# Fitting an antibody Fv to ribosomal protein uL24

The target, large ribosomal subunit protein uL24 from unclassified Candidatus Dependentiae: MKMKKNDLVVVVSGDDKGKTGPIIDVSSKKGKVKVQNVGVAVRHARARRQGETSGIRKQERWIDASNVKKIEQ

The starting antibody Fv: VH: QVQLQQSGPELVRPGVSVKISCKGSGYTLTNQNMHWVKQSHAKSLEWIGVFRLNYDSTNYNQKFKGRATMTVDKSSSTAYMELARLTSEDSAIYYCARYDYEQYEIVTKAYWGQGTSVTVSS VL: DIVLTQSPASLAVSLGQRATISCRASESVELAVVNLLNWFQQKPGQPPKLLISAASKLASGVPARFIGSGSGTDFSLNIHPVEEDDTAMYFCQQFEQTPRTFGGGTKLEIK

The two are predicted to dock like this:
């Protein structure tokens, strides 16, 4: 069954196994999905001009669709 | 408030069909699935199947496949379940049900219709 | 099909005490450590009401005295303290595989 935005899934393998969340983005060409609050990468946002502060951003990574399964409600 | 209103009781003869309606109101649900459940006795619940609106597809319990037909009229927010070739074993209460989840959660909400009694008398 | 066996078939519990209802599945209902097992309450003349999802997740609006636990094939619903309003039928349901199946039900009465 193909996956769509807002489908509830569980991660079935890897470091995030057992985490659940809705699909927030799908790349059908690459066979990847983003799942809310799963695979969050910490990024260091650099100041782009004087006076701006550097920060930490959190962003969901693309994960292989084969690493999730739908939980059909 | 989300509500599912089902059509009224049916008294029918064996061999005919019935079509039960389930009209939804008051909702913006993320989950677009509509389930149908049969209850023959206080202790006997059976899942008939699901209509998946997002996928325009159905999945039927094999016990009911070929006799049950699930459809949805989007313009009236009404789901239907038709059961063909009724026998006395089909006498039961039939429910429509929907589930929804909140962000980061599996199911936290369920909405059931009030039930439709079907009596098949010979 | 996954068969769910509930026990006991009925029980009577004094007000304020603990009721324990068991549900055993013929196959695991676990998907990646998530147990796809619901508990429903049904009062006479009413549709079922969701109490617990995913074995232990409290459904919206349900009091915390309802506690679901277990994993794999063995699950329980505990009600403590039991209140008069808890007189009802209780069902487990698995949604790990189709067809979804229900347990045979447990009738709870308050003495």
């Amino acid at each position: 069954m193909k996956m769509k935005k807002n489908d509830l899934v569980v991660v079935v393998s890897g470091d995030d196994k057992g985490k659940t969340g809705p699909i927030i983005d799908v790349s059908s060409k690459k066979g990847k999905v983003k799942v809310q609050n799963v695979g969050v990468a910490v990024r260091h946002a650099r100041a782009r001009r004087q006076g701006e502060t550097s920060g930490i951003r959190k962003q969901e990574r693309w994960i292989d669709a084969s690493n999730v399964k739908k939980i059909e409600q | 408030q989300v509500q599912l209103q089902q059509s009224g009781p049916e008294l029918v003869r064996p061999g005919v069909s019935v079509k039960i309606s389930c009209k939804g109101s008051g909702y913006t649900l993320t989950n677009q699935n509509m389930h149908w459940v049969k209850q023959s006795h206080a202790k006997s619940l059976e899942w008939i199947g699901v209509f998946r609106l997002n996928y325009d597809s159905t999945n039927y319990n094999q016990k009911f496949k070929g006799r049950a037909t699930m459809t949805v009229d989007k313009s009236s927010s009404t789901a239907y379940m038709e059961l063909a070739r009724l026998t006395s074993e089909d006498s039961a209460i039939y429910y429509c049900a929907r589930y929804d989840y909140e962000q980061y959660e599996i199911v936290t909400k369920a909405y059931w219709g009030q039930g439709t009694s079907v009596t098949v008398s010979s | 099909d996954i068969v769910l066996t509930q026990s006991p078939a009925s029980l009577a519990v004094s007000l304020g005490q603990r009721a324990t209802i068991s549900c055993r599945a013929s196959e695991s209902v676990e998907l990646a450590v998530v147990n796809l097992l619901n508990w429903f309450q049904q009062k006479p003349g009413q549709p079922p009401k969701l109490l617990i999802s995913a074995a232990s997740k409290l459904a919206s609006g349900v009091p915390a005295r309802f506690i679901g636990s277990g994993s794999g094939t063995d699950f329980s619903l505990n009600i403590h303290p039991v209140e008069e309003d808890d007189t009802a039928m209780y069902f487990c349901q698995q949604f790990e595989q189709t067809p979804r199946t229900f347990g045979g039900g447990t009738k709870l009465e308050i003495k």

The site combined target strand residues, including L8, V10 and P22, with loop residues near the N terminus, at Q36 and N37, and in the I71 to Q73 tail. CDR-H2 met the N-terminal segment, CDR-H3 reached across L8 toward Q36, CDR-L1 covered V10, and both chains held the tail. Binder residues are labelled heavy or light and numbered sequentially along each chain.

All structures and binding effects described here were predicted by computation, and none was measured in an experiment. Each step mutated the parent sequence, meaning the best design up to that point.

## The Q36 edge and the I71 patch

Step 1 introduced heavy T30R + Y104H + V107E, and the predicted result was a neutral change. Heavy H104 still lay against target Q36 but lost the tyrosine's contacts with N37. Heavy R30 left target N6 to hydrogen-bond with Q36, and heavy E107 only grazed target Q73, where valine had packed. Gains and losses may have cancelled, and the starting design remained the parent sequence.

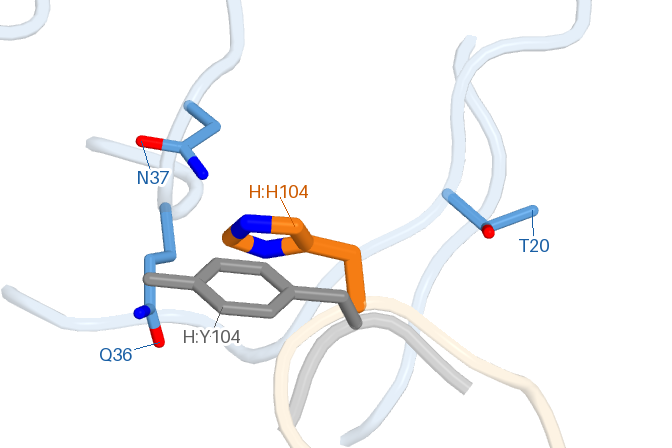
Heavy Y104H beside target T20, Q36 and N37, with the old side chain gray, the new one orange and target residues blue. Here and below, any dashes link polar atoms that lie close in one sampled model; a bond that most other predictions lack is treated as absent in the text.

In step 2, the binder with heavy Y99R + Q103M and light L31G + F95E was predicted to fall far short of the parent sequence. It could not be placed reliably on the target, so its contacts were unknown. Light L31 had covered target V10 and K69, and light F95 had rested on target I71. Removing one nonpolar side chain and charging the other plausibly contributed. The set was dropped.

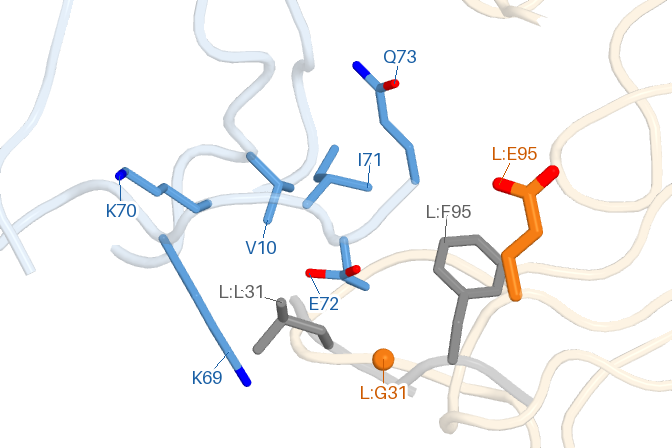
Light F95E and L31G with target V10, K69, K70, I71, E72 and Q73.

Step 3, heavy Y99D + Y104F with light V33I + F95L, was a loss for predicted binding and was discarded. Heavy F104, lacking the hydroxyl that probably bonded to target N37, made no lasting contact, and light L95 scarcely reached target I71. Light I33 gained packing on target K17 and G18, but the binder shifted, and heavy N33 and H35 lost their hydrogen bonds to the target Q73 backbone.

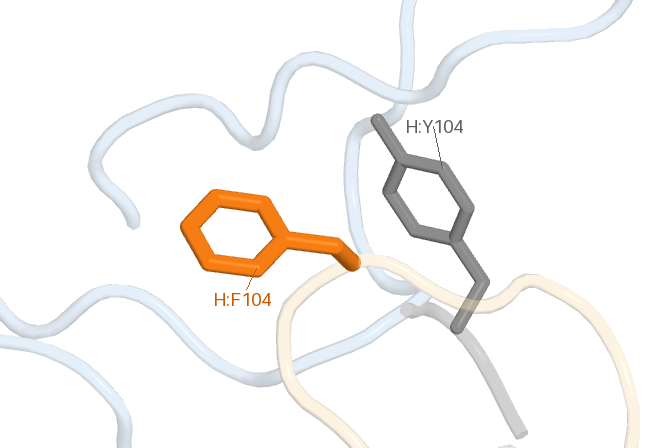
Heavy Y104F, with the old binder laid onto the new pose and no target residue near enough to draw.

## The two ends of the target chain

With heavy N33D alone, in step 4, the binder was expected to hold the target less avidly. Asparagine had hydrogen-bonded to the target Q73 backbone. Aspartate still bonded to Q73, but the pose moved and heavy H35 let go of that residue. A charged aspartate side chain cannot donate a hydrogen bond, so it may have suited the oxygen-rich chain end poorly. Asparagine stayed.

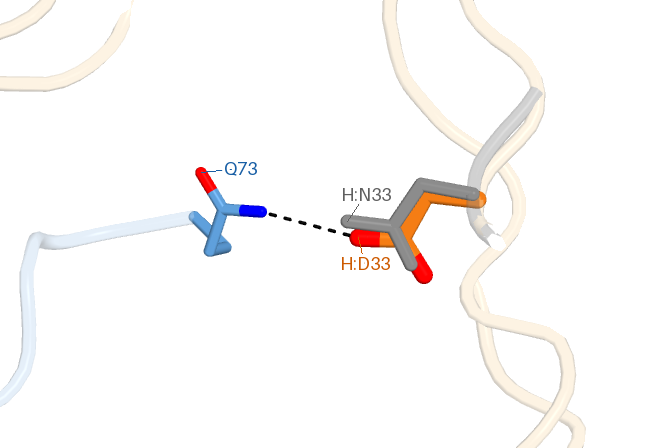
Heavy N33D beside target Q73, with the old binder laid onto the new pose.

Step 5 combined heavy R52K + N54V + Y99L with light A32S, and amounted to a predicted setback. Heavy K52 kept the positive charge but lost arginine's salt bridge to target E72. Heavy V54 traded a backbone hydrogen bond to target K4 for packing on N6, while light S32 kept target V12 but lost V10. The binder also shifted, again breaking the bonds from heavy N33 and H35 to the tail. Nothing was carried forward.

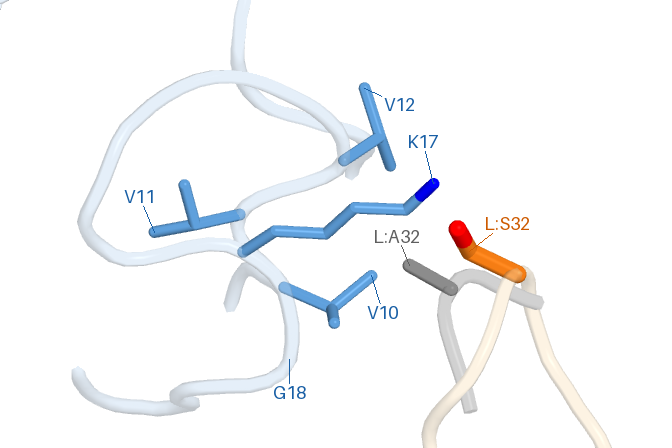
Light A32S with target V10, V11, V12, K17 and G18.

The step 6 binder, with heavy Y55F + Y104K + V107N and light A32M, greatly underperformed the parent sequence in the prediction and was rejected. No dependable pose emerged. Heavy Y55 had hydrogen-bonded to target D7, K70 and the K2 backbone, and phenylalanine has no hydroxyl with which to join such a network. That was a plausible cause, although the other mutations could have shared the blame.

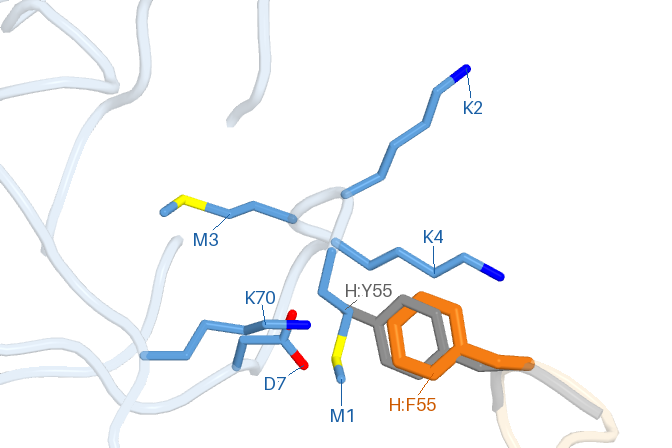
Heavy Y55F, laid onto the earlier design's pose, with target M1, K2, M3, K4, D7 and K70.

Heavy T30V + R52G + Y104F + I106L, step 7, was a large loss for modelled binding and left the pose unresolved. Glycine removed the side chain that had paired with target E72, and phenylalanine removed a hydroxyl near target N37. Leucine preserved the nonpolar character facing target L8 and I71, but its own effect could not be separated from the rest. The parent sequence stood.

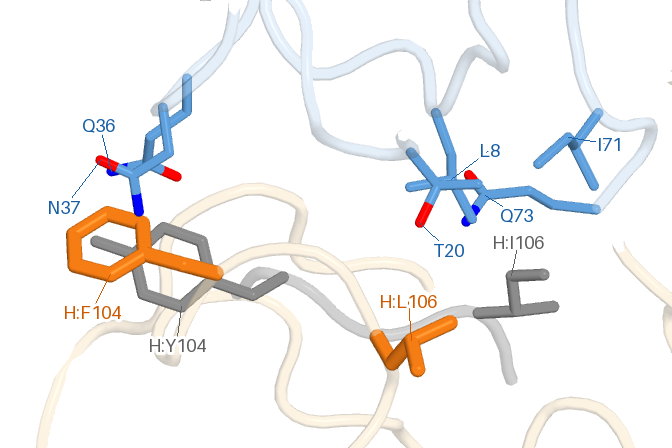
Heavy Y104F and I106L with target L8, T20, Q36, N37, I71 and Q73.

## CDR-H3 and its neighbours

With heavy Y99T, in step 8, the binder was predicted to bind less avidly. Tyrosine had only brushed target Q73, whereas threonine packed against it and bonded to its backbone. Nearby, however, heavy H35 lost its packing on that residue, and heavy Y101 lost contacts with target N6 and L8. A local gain had apparently come at the neighbours' expense, and the mutation was not kept.

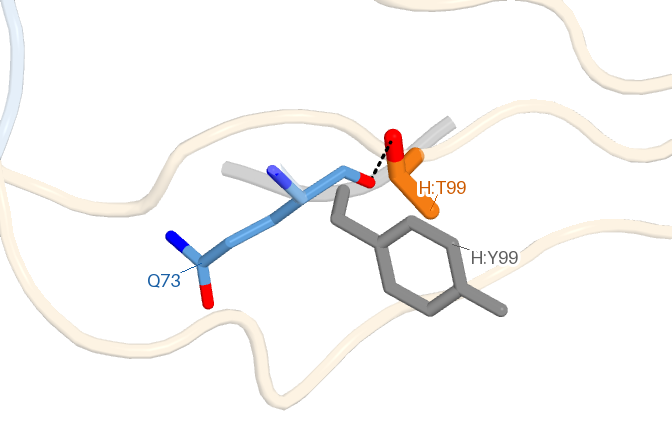
Heavy Y99T beside target Q73.

Step 9 made the single mutation heavy Q103P, and the computed verdict was an improvement. Glutamine had packed against and hydrogen-bonded to target Q36, while proline merely skimmed G21, P22 and Q36. Light A32 also lost its packing on target V10, so the contacts did not explain the gain. Proline restricts backbone rotation and may have favored a useful CDR-H3 shape. This variant became the parent sequence.

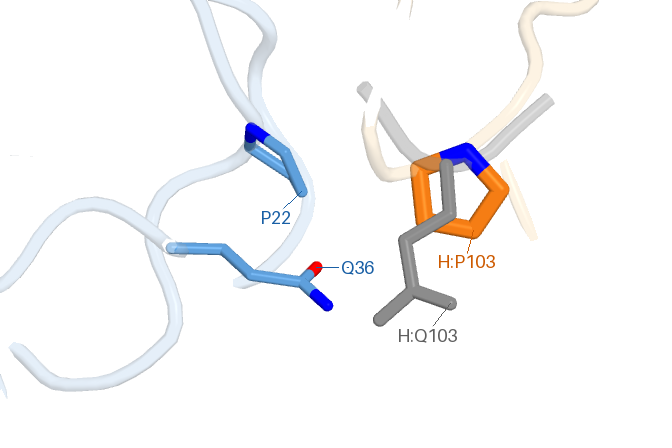
Heavy Q103P with target P22 and Q36.

In step 10, the binder with heavy N54S was predicted to underperform the new parent sequence. The backbone hydrogen bond from this position to target K4 disappeared, as did the packing of heavy R52 on target E72. Since serine has the same backbone groups, asparagine may have helped by positioning the CDR-H2 loop. It was retained.

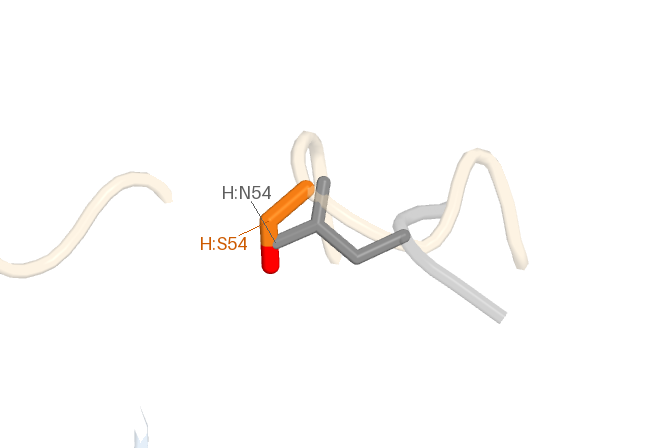
Heavy N54S, with no target residue near enough to draw.

Heavy Y99F, step 11, was a loss for predicted binding and was set aside. In the current parent sequence, heavy Y99 packed against target Q73, which phenylalanine hardly reached. Heavy N31, N33 and H35 each lost a contact with Q73 too, suggesting that in this version of the loop the hydroxyl helped organize the pocket around the tail.

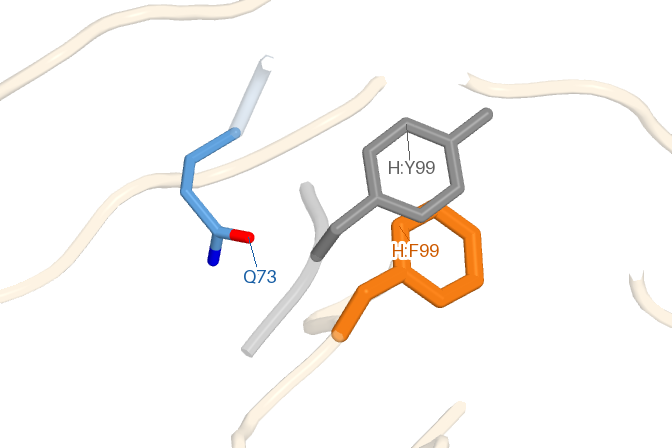
Heavy Y99F beside target Q73.

## The D7 and K70 cluster and the V10 patch

With heavy Y55L and light L31W + F95M, in step 12, the binder was expected to bind far less avidly, and no trustworthy pose was found. Leucine could not reproduce the hydrogen bonds of the heavy Y55 side chain, and tryptophan may have been too bulky where light L31 had fitted against target V10 and K69. Neither explanation was tested alone, and the set was dropped.

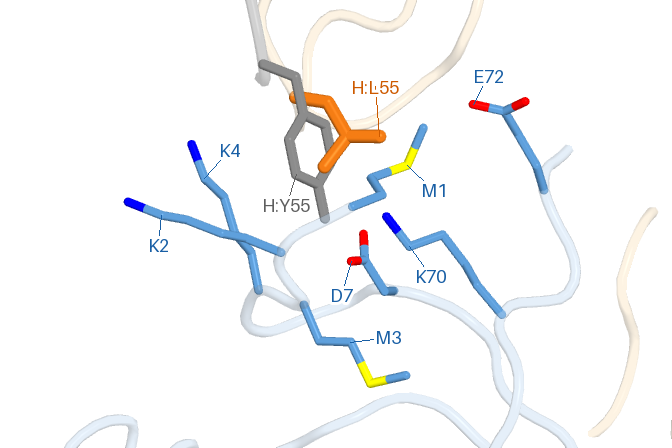
Heavy Y55L, laid onto the earlier design's pose, with target M1, K2, M3, K4, D7, K70 and E72.

Step 13 joined heavy Y55F + Y104I to light L31A + L36Q, and the prediction was a severe setback, again without a reliable pose. Besides removing the hydroxyl facing target D7 and K70, it shortened the side chain over V10 and set a polar amide against I71. Any of these could have contributed, and the parent sequence was unchanged.

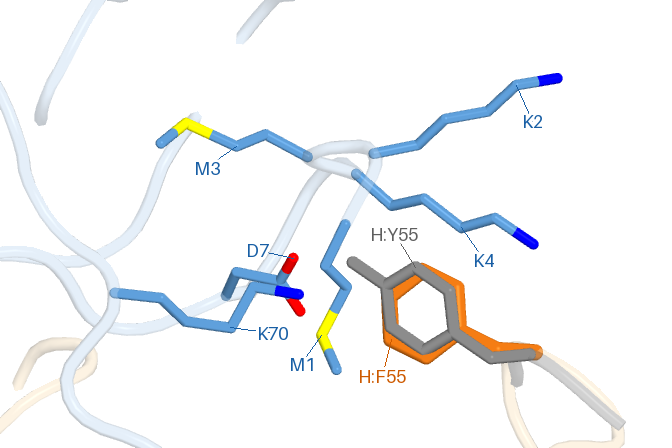
Heavy Y55F, laid onto the earlier design's pose, near target M1, K2, M3, K4, D7 and K70.

## The surface around L8, T20 and I71

In step 14, the binder with heavy E105T + I106L and light F95Y was predicted to outbind the parent sequence. Heavy L106 kept isoleucine's contacts with target L8 and T20 and also reached I71. Light Y95 packed against target I71, which phenylalanine had by then only grazed. Heavy T105 made little contact itself, but the heavy P103 backbone gained a hydrogen bond to target T20.

Closer seating of CDR-H3 may have explained the gain, though no mutation could be credited alone, and heavy I106L had also appeared in the rejected step 7. All three were carried forward.

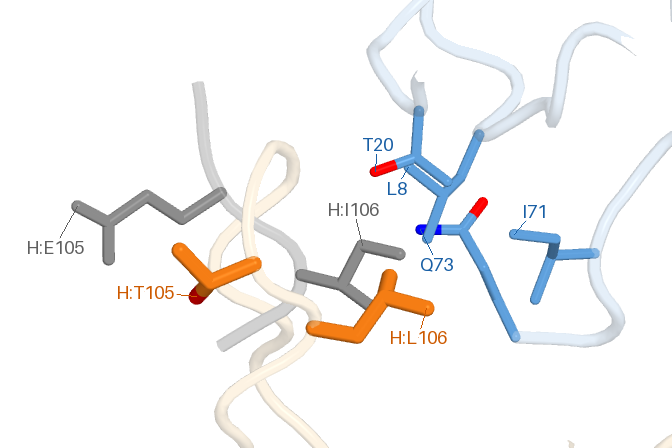
Heavy I106L and E105T with target L8, T20, I71 and Q73.

Step 15, heavy R52K with light L36Y + Y95L + R100Q, was a large loss for computed binding. Most mutated positions kept their contacts, including the salt bridge to target E72, although light L95 packed on target Q73 in place of I71. The damage seemed indirect: hydrogen bonds were lost between heavy H35 and target Q73, heavy P103 and target G21, and heavy Y104 and target T20. The set was rejected.

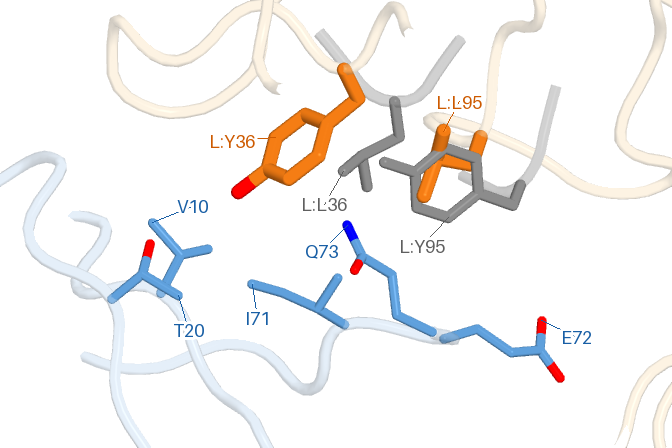
Light L36Y and Y95L with target V10, T20, I71, E72 and Q73.

With heavy N31Q + V50N and light L31D + V33Y, in step 16, the binder was predicted to hold the target less avidly. Light D31 formed a salt bridge with target K69 but gave up V10, and light Y33 leaned on target K17. The pose shifted, heavy P103 lost its bonds to target T20 and G21, and heavy R52 approached the similarly positive target K70. These costs probably outweighed the new ion pair, and the parent sequence stood.

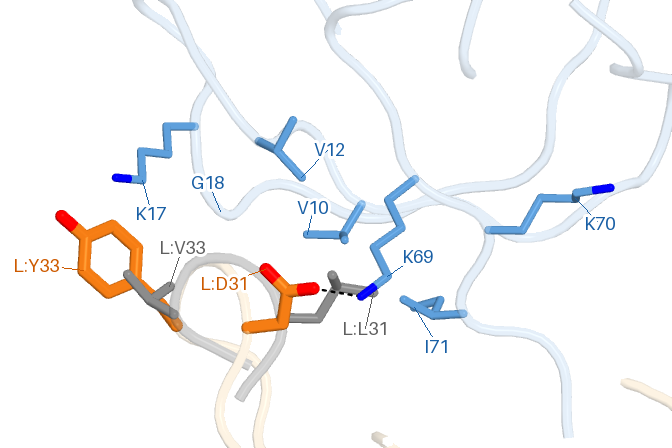
Light L31D and V33Y with target V10, V12, K17, G18, K69, K70 and I71.

Step 17 introduced heavy Y99F + D100K + Y104Q + T108G, and the predicted result was an improvement. Heavy Q104 gave up tyrosine's packing on target G21, P22 and N37 but preserved the hydrogen bonds to T20 and Q36. Heavy F99 and K100 only brushed target Q73, and heavy G108 made no lasting contact. Elsewhere, the heavy Y101 backbone gained a bond to target Q73, and heavy R52 regained packing on target E72.

Because heavy Y99F had been unfavorable alone in an earlier background, its effect probably depended on the surrounding loop. The four mutations were kept together.

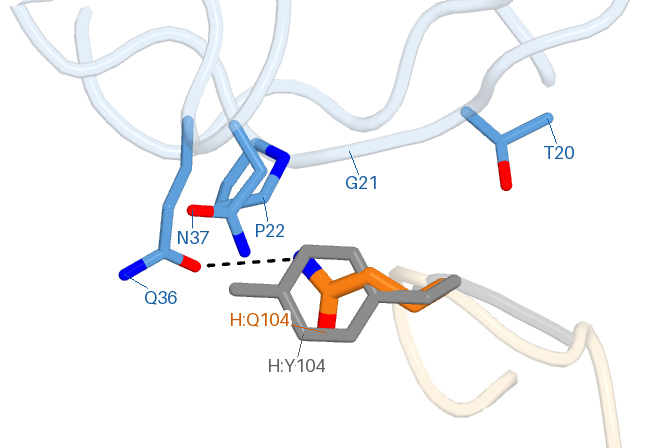
Heavy Y104Q with target T20, G21, P22, Q36 and N37.

## The whole interface

The best design carried heavy Y99F + D100K + Q103P + Y104Q + E105T + I106L + T108G and light F95Y. It was predicted to bind far better than the start, with a confidently modelled interface.

Its sequence: VH: QVQLQQSGPELVRPGVSVKISCKGSGYTLTNQNMHWVKQSHAKSLEWIGVFRLNYDSTNYNQKFKGRATMTVDKSSSTAYMELARLTSEDSAIYYCARFKYEPQTLVGKAYWGQGTSVTVSS VL: DIVLTQSPASLAVSLGQRATISCRASESVELAVVNLLNWFQQKPGQPPKLLISAASKLASGVPARFIGSGSGTDFSLNIHPVEEDDTAMYFCQQYEQTPRTFGGGTKLEIK

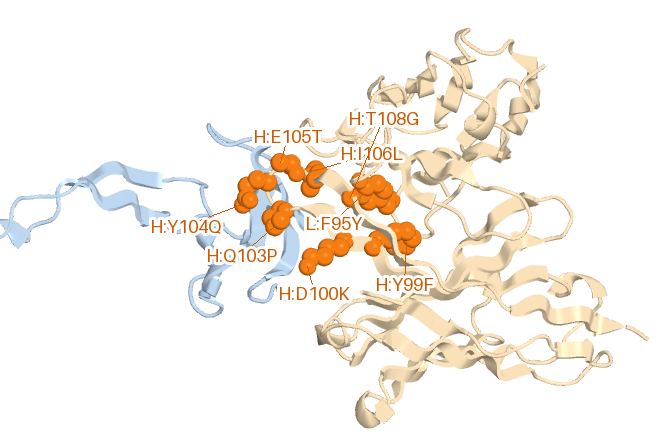
The final complex, with the target pale blue, the binder pale orange and side chains that differ from the start as orange spheres.

The predictions favored a polar grip on both ends of the target. Heavy N33 and H35 bonded to the target Q73 backbone, and the arginines at heavy 52 and light 100 held target E72. Heavy N54 met target K4, while heavy Y55 linked target K2, D7 and K70. Every variant lacking that tyrosine lost a reliable pose, though each carried other mutations too.

Between these anchors, the favored design set leucines at heavy 106, light 31 and light 36 against target L8, V10 and I71, and kept an aromatic residue at light 95. Its CDR-H3 backbone lay along target T20 and G21, with proline at heavy 103 and a hydrogen-bonding side chain at heavy 104 for target Q36.

The predictions argued against aspartate at heavy 33 and serine at heavy 54 and, less directly, against replacing heavy R52, heavy Y55 or those light-chain leucines. They also disfavored new local contacts that came with a looser hold on the target's tail or its T20 strand.